# Redesigning a nanobody against a carbon storage regulator

The target, carbon storage regulator from Pirellula sp. SH-Sr6A: MQDFQSPQHGGGVMLSLRRRVGQSIILVADEIRINLRLICRNGDEVLLQVSAVDDSAAGDGEIAAVVKRVRKESFLLKIGKIDVTIWVVNFNDQGVLLSFDAPPEVVIYRREITRSVAAGGSNGSSS

The starting nanobody, numbered sequentially along its chain: QVQLVESGGGLVQAGGSLRLSCAASRSISSLESMGWYRQAPGKQRELVADITSDGSTKYADSVKGRFTIARDNAKNTAYLQMNSLKPEDTAVYYCNANTDGDDGLFLWGQGTQVTVSS

Predicted complex (target, then binder):
């Protein structure tokens, strides 16, 4: 995750990750870990689940919210005192493109990526 | 690094017109859509208009019939024609673009102020 910028501080390129139905993104800030899962898509709508991370089952922990959005809409996710804006950008046959407007201390990555990627020194997601 | 550069903002009286332009700083081969969002103080950024590479458009209900989006694919540039402007159209207008593909980009300009006086 290089050369991405948050629009909270000006123009630029936001971190974007494409997910298929059932796939998750992990957000980490201030030792709080959040699982964002794409539950379904129906036409122009998507359903996203916000939950705790359950390390014991590789599944979802306690569900905090379920959010319905259409293409080009966004929602605010609060992680402690930190705000992350999540955009539903577009859909294609490879999935739903999600984009993240977050401070640099928020680590964001595809759930299937292991801790060995984090040892490479990048903040945020990998390829 | 790719940047979007907006221009064409300013101060205009109610009922007037402005045309916004947005150009990518370099060619983006997988550019899927370009669009305009706006943000008034204390509010979230909201979609104004969007146009895809095949010419399909989407408008916020509040601007339909008054605003028209167009793009010049050869110049990687979008234009927003704003007619019959109202004071409630006052906001910072941000150009936005995205790419289609696994390494998808979601790009924002720095914004241009539009102020509509009564």

All structures and binding effects described here were predicted by computation, not measured.

## Round 1

Ser33→Phe, in the nanobody's CDR1, was predicted to weaken binding. Serine had hydrogen-bonded to target Lys72, and the variant could not be placed reliably, perhaps because the ring did not fit. The starting design remained the current lead.

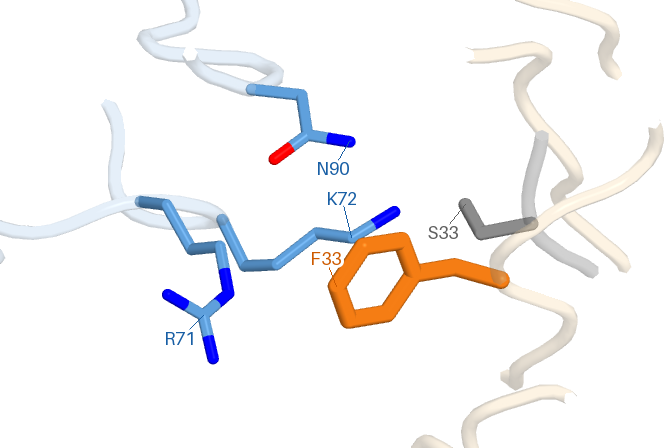
Ser33→Phe, with the old side chain gray, the new one orange, and target Arg71, Lys72 and Asn90 blue. These views use one predicted model apiece and draw its polar contacts as dashes; the description keeps to bonds found in a majority of the models.

## Round 2

Gly101→Phe + Asp102→Glu, in CDR3, was predicted to be neutral and was dropped. Position 101 kept its backbone hydrogen bond to target Arg18. Glu102 added another and packed against target Gln94, but framework Trp108 lost contact with target Pro7.

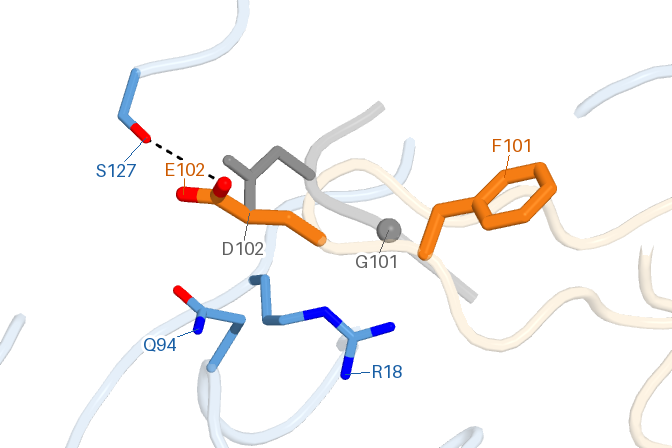
Gly101→Phe + Asp102→Glu with target Arg18 and Gln94.

## Round 3

Glu32→Asp + Ser56→Asn left predicted binding about the same and was not kept. The shorter CDR1 acid lost its hydrogen bond to target Asn90, suggesting that bond was dispensable. Position 56, in CDR2, made no lasting contact either way.

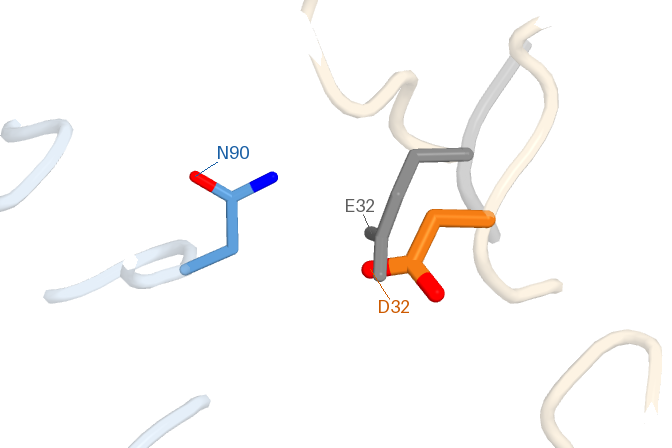
Glu32→Asp beside target Asn90.

## Round 4

With Ser33→His, the modelled interaction got weaker, and serine stayed. No dependable binding geometry emerged. Even a polar ring was apparently a poor substitute for the small hydroxyl bonded to target Lys72.

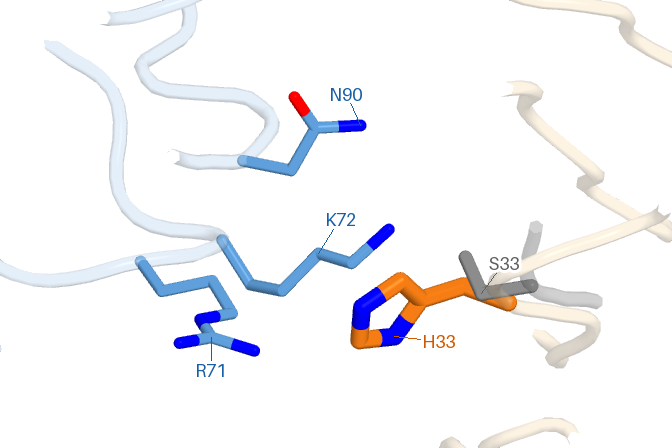
Ser33→His near target Arg71, Lys72 and Asn90.

## Round 5

Gly104→Ser, in CDR3, was predicted to be deleterious and was discarded. Glycine had only grazed target Ser16 and Leu97, so its contacts did not explain why the variant's placement became uncertain.

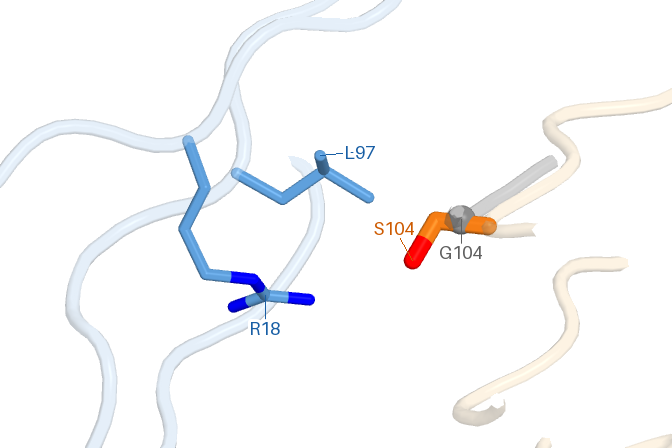
Gly104→Ser with target Arg18 and Leu97.

## Round 6

Phe106→Gln, in CDR3, was predicted to strengthen binding and entered the current lead. Glutamine kept the backbone pairing with target Met14 and the packing against target Val89 and Ser99. It gave up packing against target Met14 and Trp87, but its backbone gained a hydrogen bond to target Ser16. Binder Asn98 also switched its hydrogen bond from target Lys72 to Asn90, so removing the ring may have let the loop settle differently.

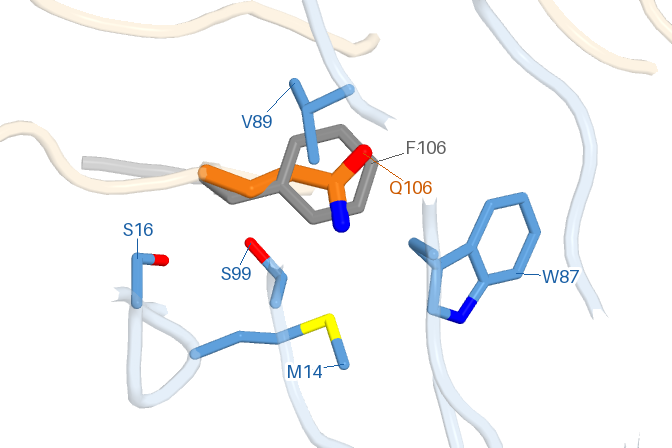
Phe106→Gln among target Met14, Ser16, Trp87, Val89 and Ser99.

## Round 7

Asn98→Asp, in CDR3, was predicted to be beneficial and was carried forward. Aspartate still touched target Val89 and hydrogen-bonded to target Asn90, while adding a salt bridge to target Lys72. Gaining a complementary charge with little change in shape probably explained the improvement.

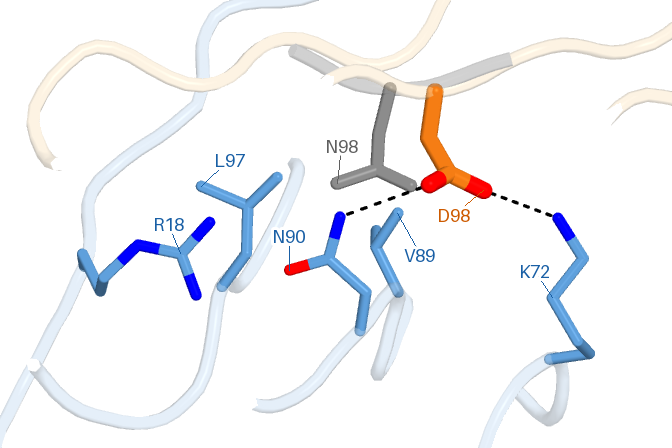
Asn98→Asp with target Lys72, Val89 and Asn90.

## Round 8

The Gly104→Val variant was predicted to bind far worse and was set aside. Like the serine variant, it yielded no trustworthy complex. The loop may need glycine's small size or unusual backbone angles here.

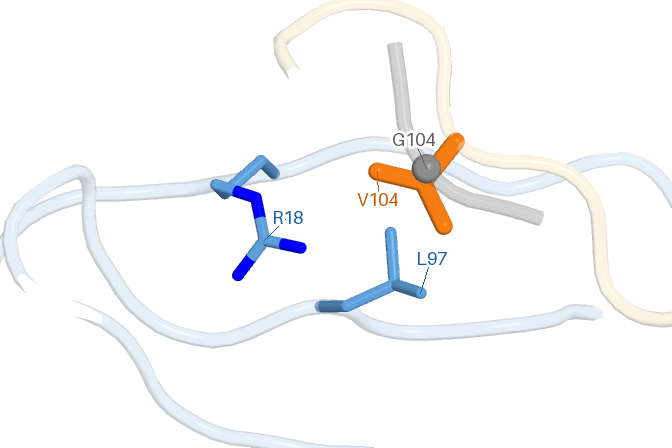
Gly104→Val near target Arg18 and Leu97.

## Round 9

Asp100→Asn + Gln106→Val was predicted to be neutral, so the current lead stood. In CDR3, Asn100 hydrogen-bonded to the backbone of target Phe91 and, through its own backbone, to target Asn92. Val106 preserved glutamine's packing but lost the bond to target Ser16, which the backbone of binder Gly104 took over. Bonds to target Lys72 and Arg18 disappeared elsewhere, possibly offsetting the gains.

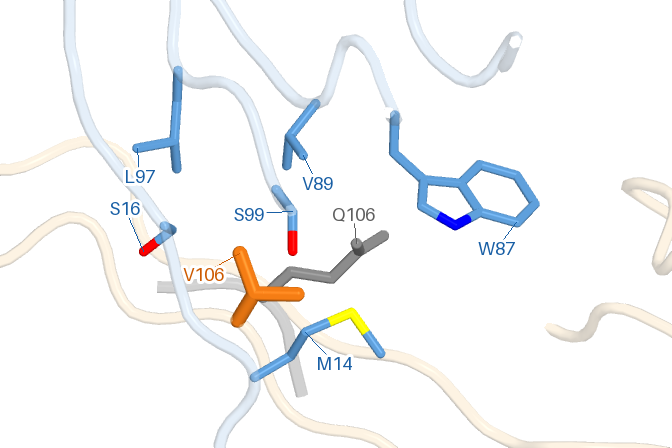
Gln106→Val among target Met14, Ser16, Val89 and Ser99.

## Round 10

With Glu32→Lys + Leu107→Met, the modelled interaction got stronger, and both replacements were kept. Glu32 by now had no stable contact, whereas the longer lysine lay against target Asn90 and hydrogen-bonded to the backbone of target Phe91. Met107, in CDR3, covered target Val13 as leucine had. Neither replacement was tested alone, so neither could take the credit.

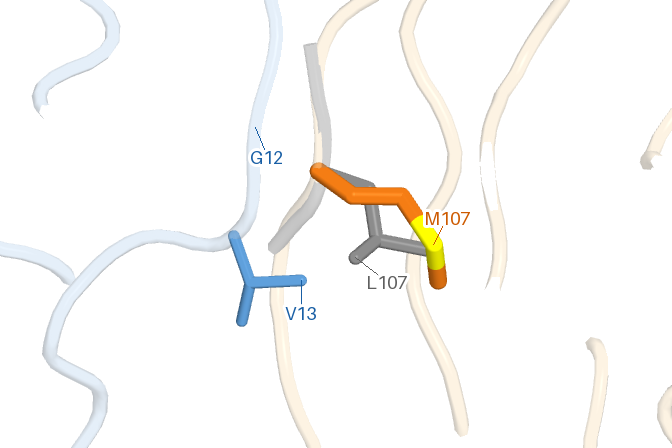
Leu107→Met beside target Gly12 and Val13.

## Round 11

Asp102→Pro made little difference to predicted binding and was not adopted. Both residues rested against target Gln94, suggesting that this position did not need a negative charge.

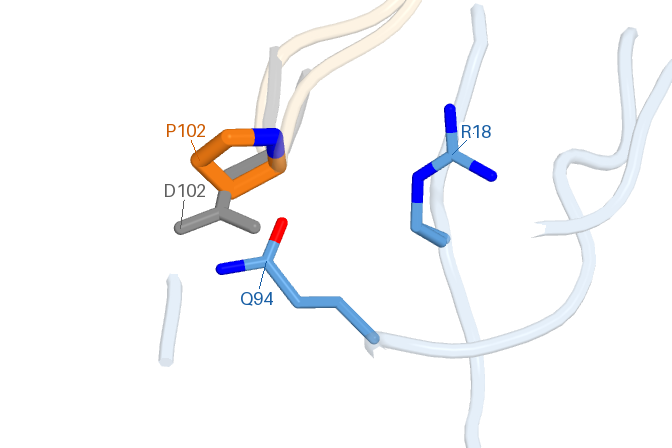
Asp102→Pro with target Arg18 and Gln94.

## Round 12

Gln106→Phe was predicted to weaken binding, and glutamine stayed. The ring regained contact with target Trp87, but the backbone bond to target Ser16 vanished, as did binder Asp98's packing against target Asn90. As in round 6, the loop's fit seemed to matter more than aromatic contact.

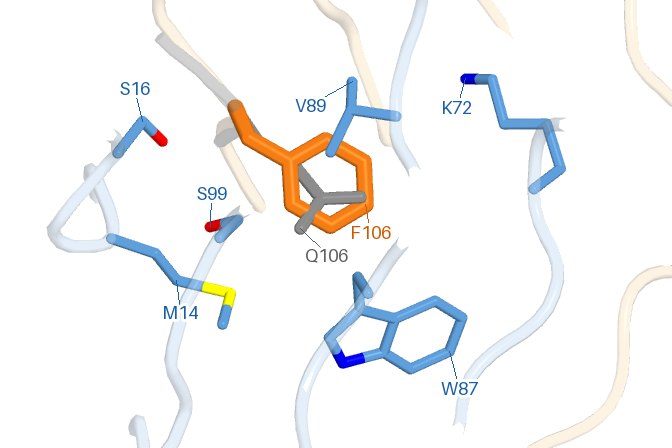
Gln106→Phe among target Met14, Ser16, Trp87 and Val89.

## Round 13

Asp98→Asn + Thr99→Ser was predicted to be strongly deleterious and was rejected. Target Lys72 lost its salt bridge to position 98 and its hydrogen bonds with binder Tyr37 and Asn96. Position 99 kept its backbone bond to target Asn90. Given round 7, the lost charge probably contributed, though the serine may have too.

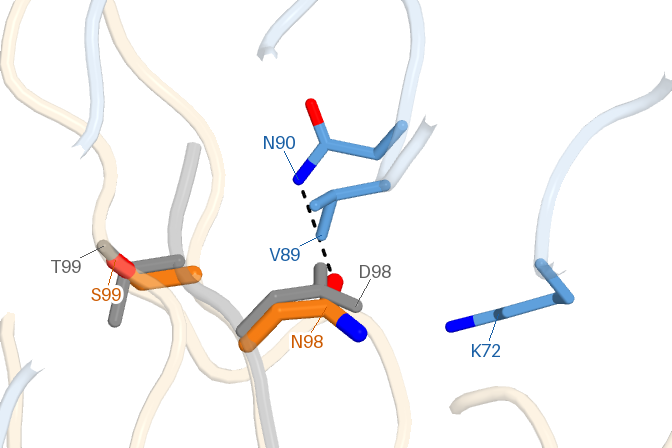
Asp98→Asn + Thr99→Ser with target Lys72, Val89 and Asn90.

## Round 14

Leu105→Phe, in CDR3, was predicted to be neutral, and leucine was retained. Either hydrophobic side chain lay against target Val13, and the larger one found no new partner.

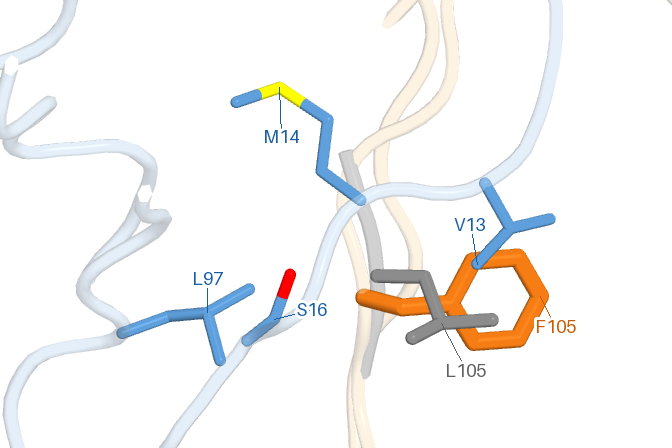
Leu105→Phe near target Val13, Met14, Ser16 and Leu97.

## Round 15

The Asn96→Asp variant was predicted to bind better and became the current lead. This CDR3 position's hydrogen bond to target Lys72 became a salt bridge, joining those from binder Asp50 and Asp98. The added attraction apparently outweighed losing binder Tyr37's bond to that lysine's backbone.

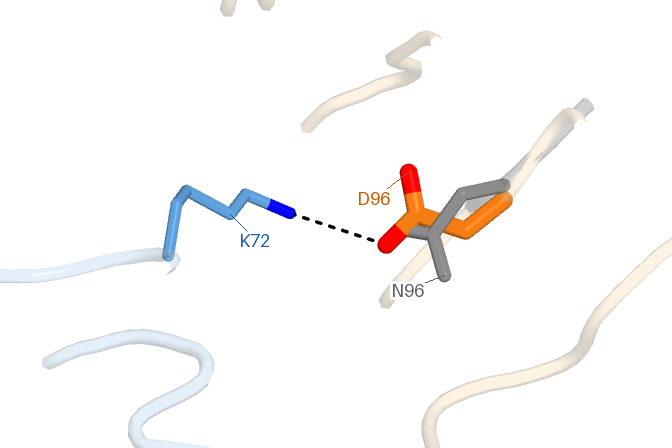
Asn96→Asp beside target Lys72.

## Round 16

With Asp96→Trp + Asp100→His, the modelled interaction got much weaker, and both aspartates stayed. They had supplied a salt bridge to target Lys72 and a hydrogen bond to target Asn92, respectively. The variant had no reliable placement, and lost charge or added bulk at either position could have been responsible.

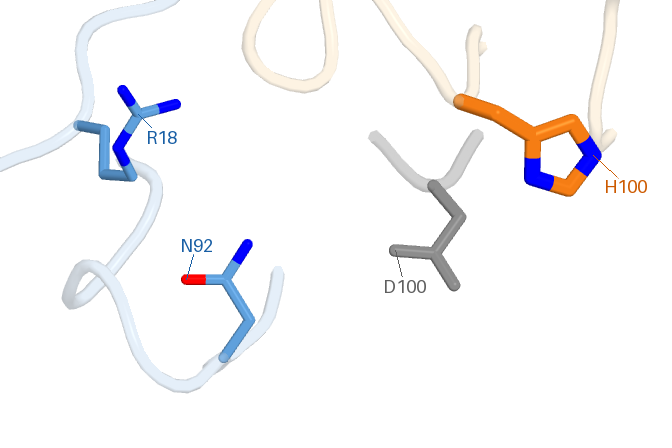
Asp100→His near target Arg18 and Asn92.

## Round 17

Asp102→Gly was predicted to weaken binding greatly and was discarded. Aspartate had leaned on target Gln94, while glycine left the complex uncertain. Since proline and, in a paired replacement, glutamate had been tolerated, the likely problem was lost packing or excess flexibility.

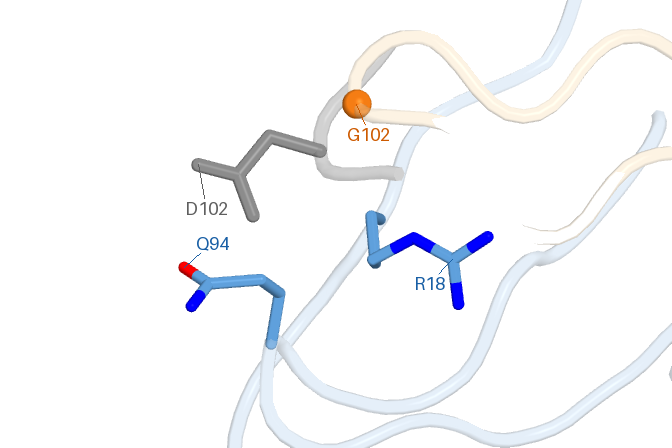
Asp102→Gly with target Arg18 and Gln94.

## Round 18

Asp100→Glu was predicted to be deleterious, leaving the current lead unchanged. Glutamate lost the hydrogen bond to target Asn92 and only brushed that residue and target Arg18. With charge conserved, the extra length probably misplaced the carboxylate.

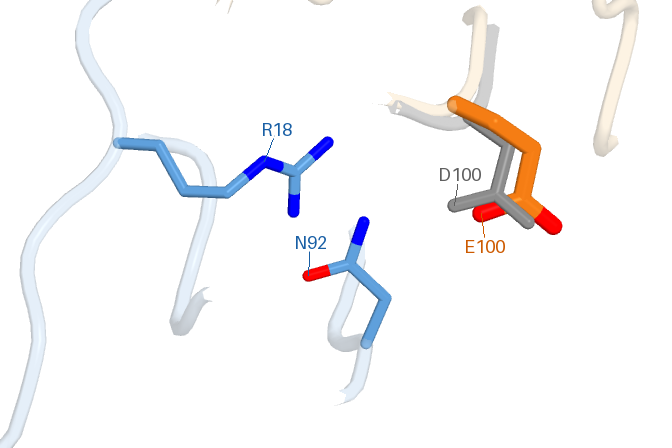
Asp100→Glu near target Arg18 and Asn92.

## What the target wants

The best design overall: QVQLVESGGGLVQAGGSLRLSCAASRSISSLKSMGWYRQAPGKQRELVADITSDGSTKYADSVKGRFTIARDNAKNTAYLQMNSLKPEDTAVYYCDADTDGDDGLQMWGQGTQVTVSS

It carried Glu32→Lys + Asn96→Asp + Asn98→Asp + Phe106→Gln + Leu107→Met and was predicted to bind far better than the start, with a confidently modelled interface.

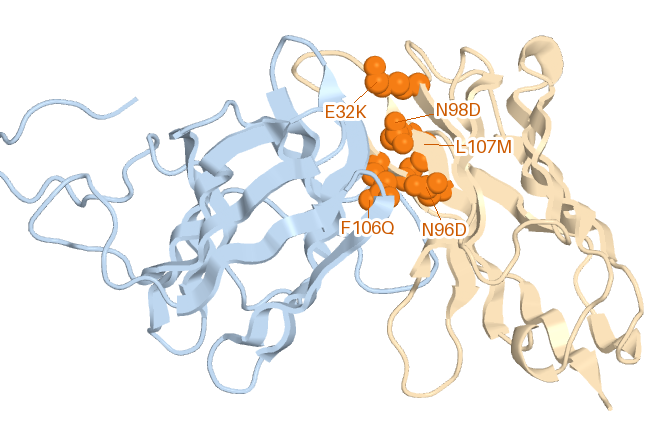
The final complex, with the target pale blue, the binder pale orange and the changed side chains as orange spheres.

The predictions favor acidic and small polar groups around target Lys72: aspartates at binder positions 50, 96 and 98, and serine at 33. Along the target strand from Val89 to Asn92, they favor well-placed hydrogen bonds from binder Asp98, the Thr99 backbone and a short polar side chain at 100. Binder Lys32 also reaches this strand, though its predicted benefit was seen only alongside Met107.

Elsewhere, the favored design pairs the backbones of binder residues 106 and 108 with target Met14 and Gly12. Glutamine suits 106, and valine may serve too. Hydrophobic residues at binder positions 105 and 107 cover target Val13, while framework Tyr37, Arg45 and Trp108, which were never varied, lie against target Trp87.

In the binder, the predictions argue against rings at 33, phenylalanine at 106, glutamate at 100, glycine at 102, replacing Gly104, and removing the negative charge at 96 or 98.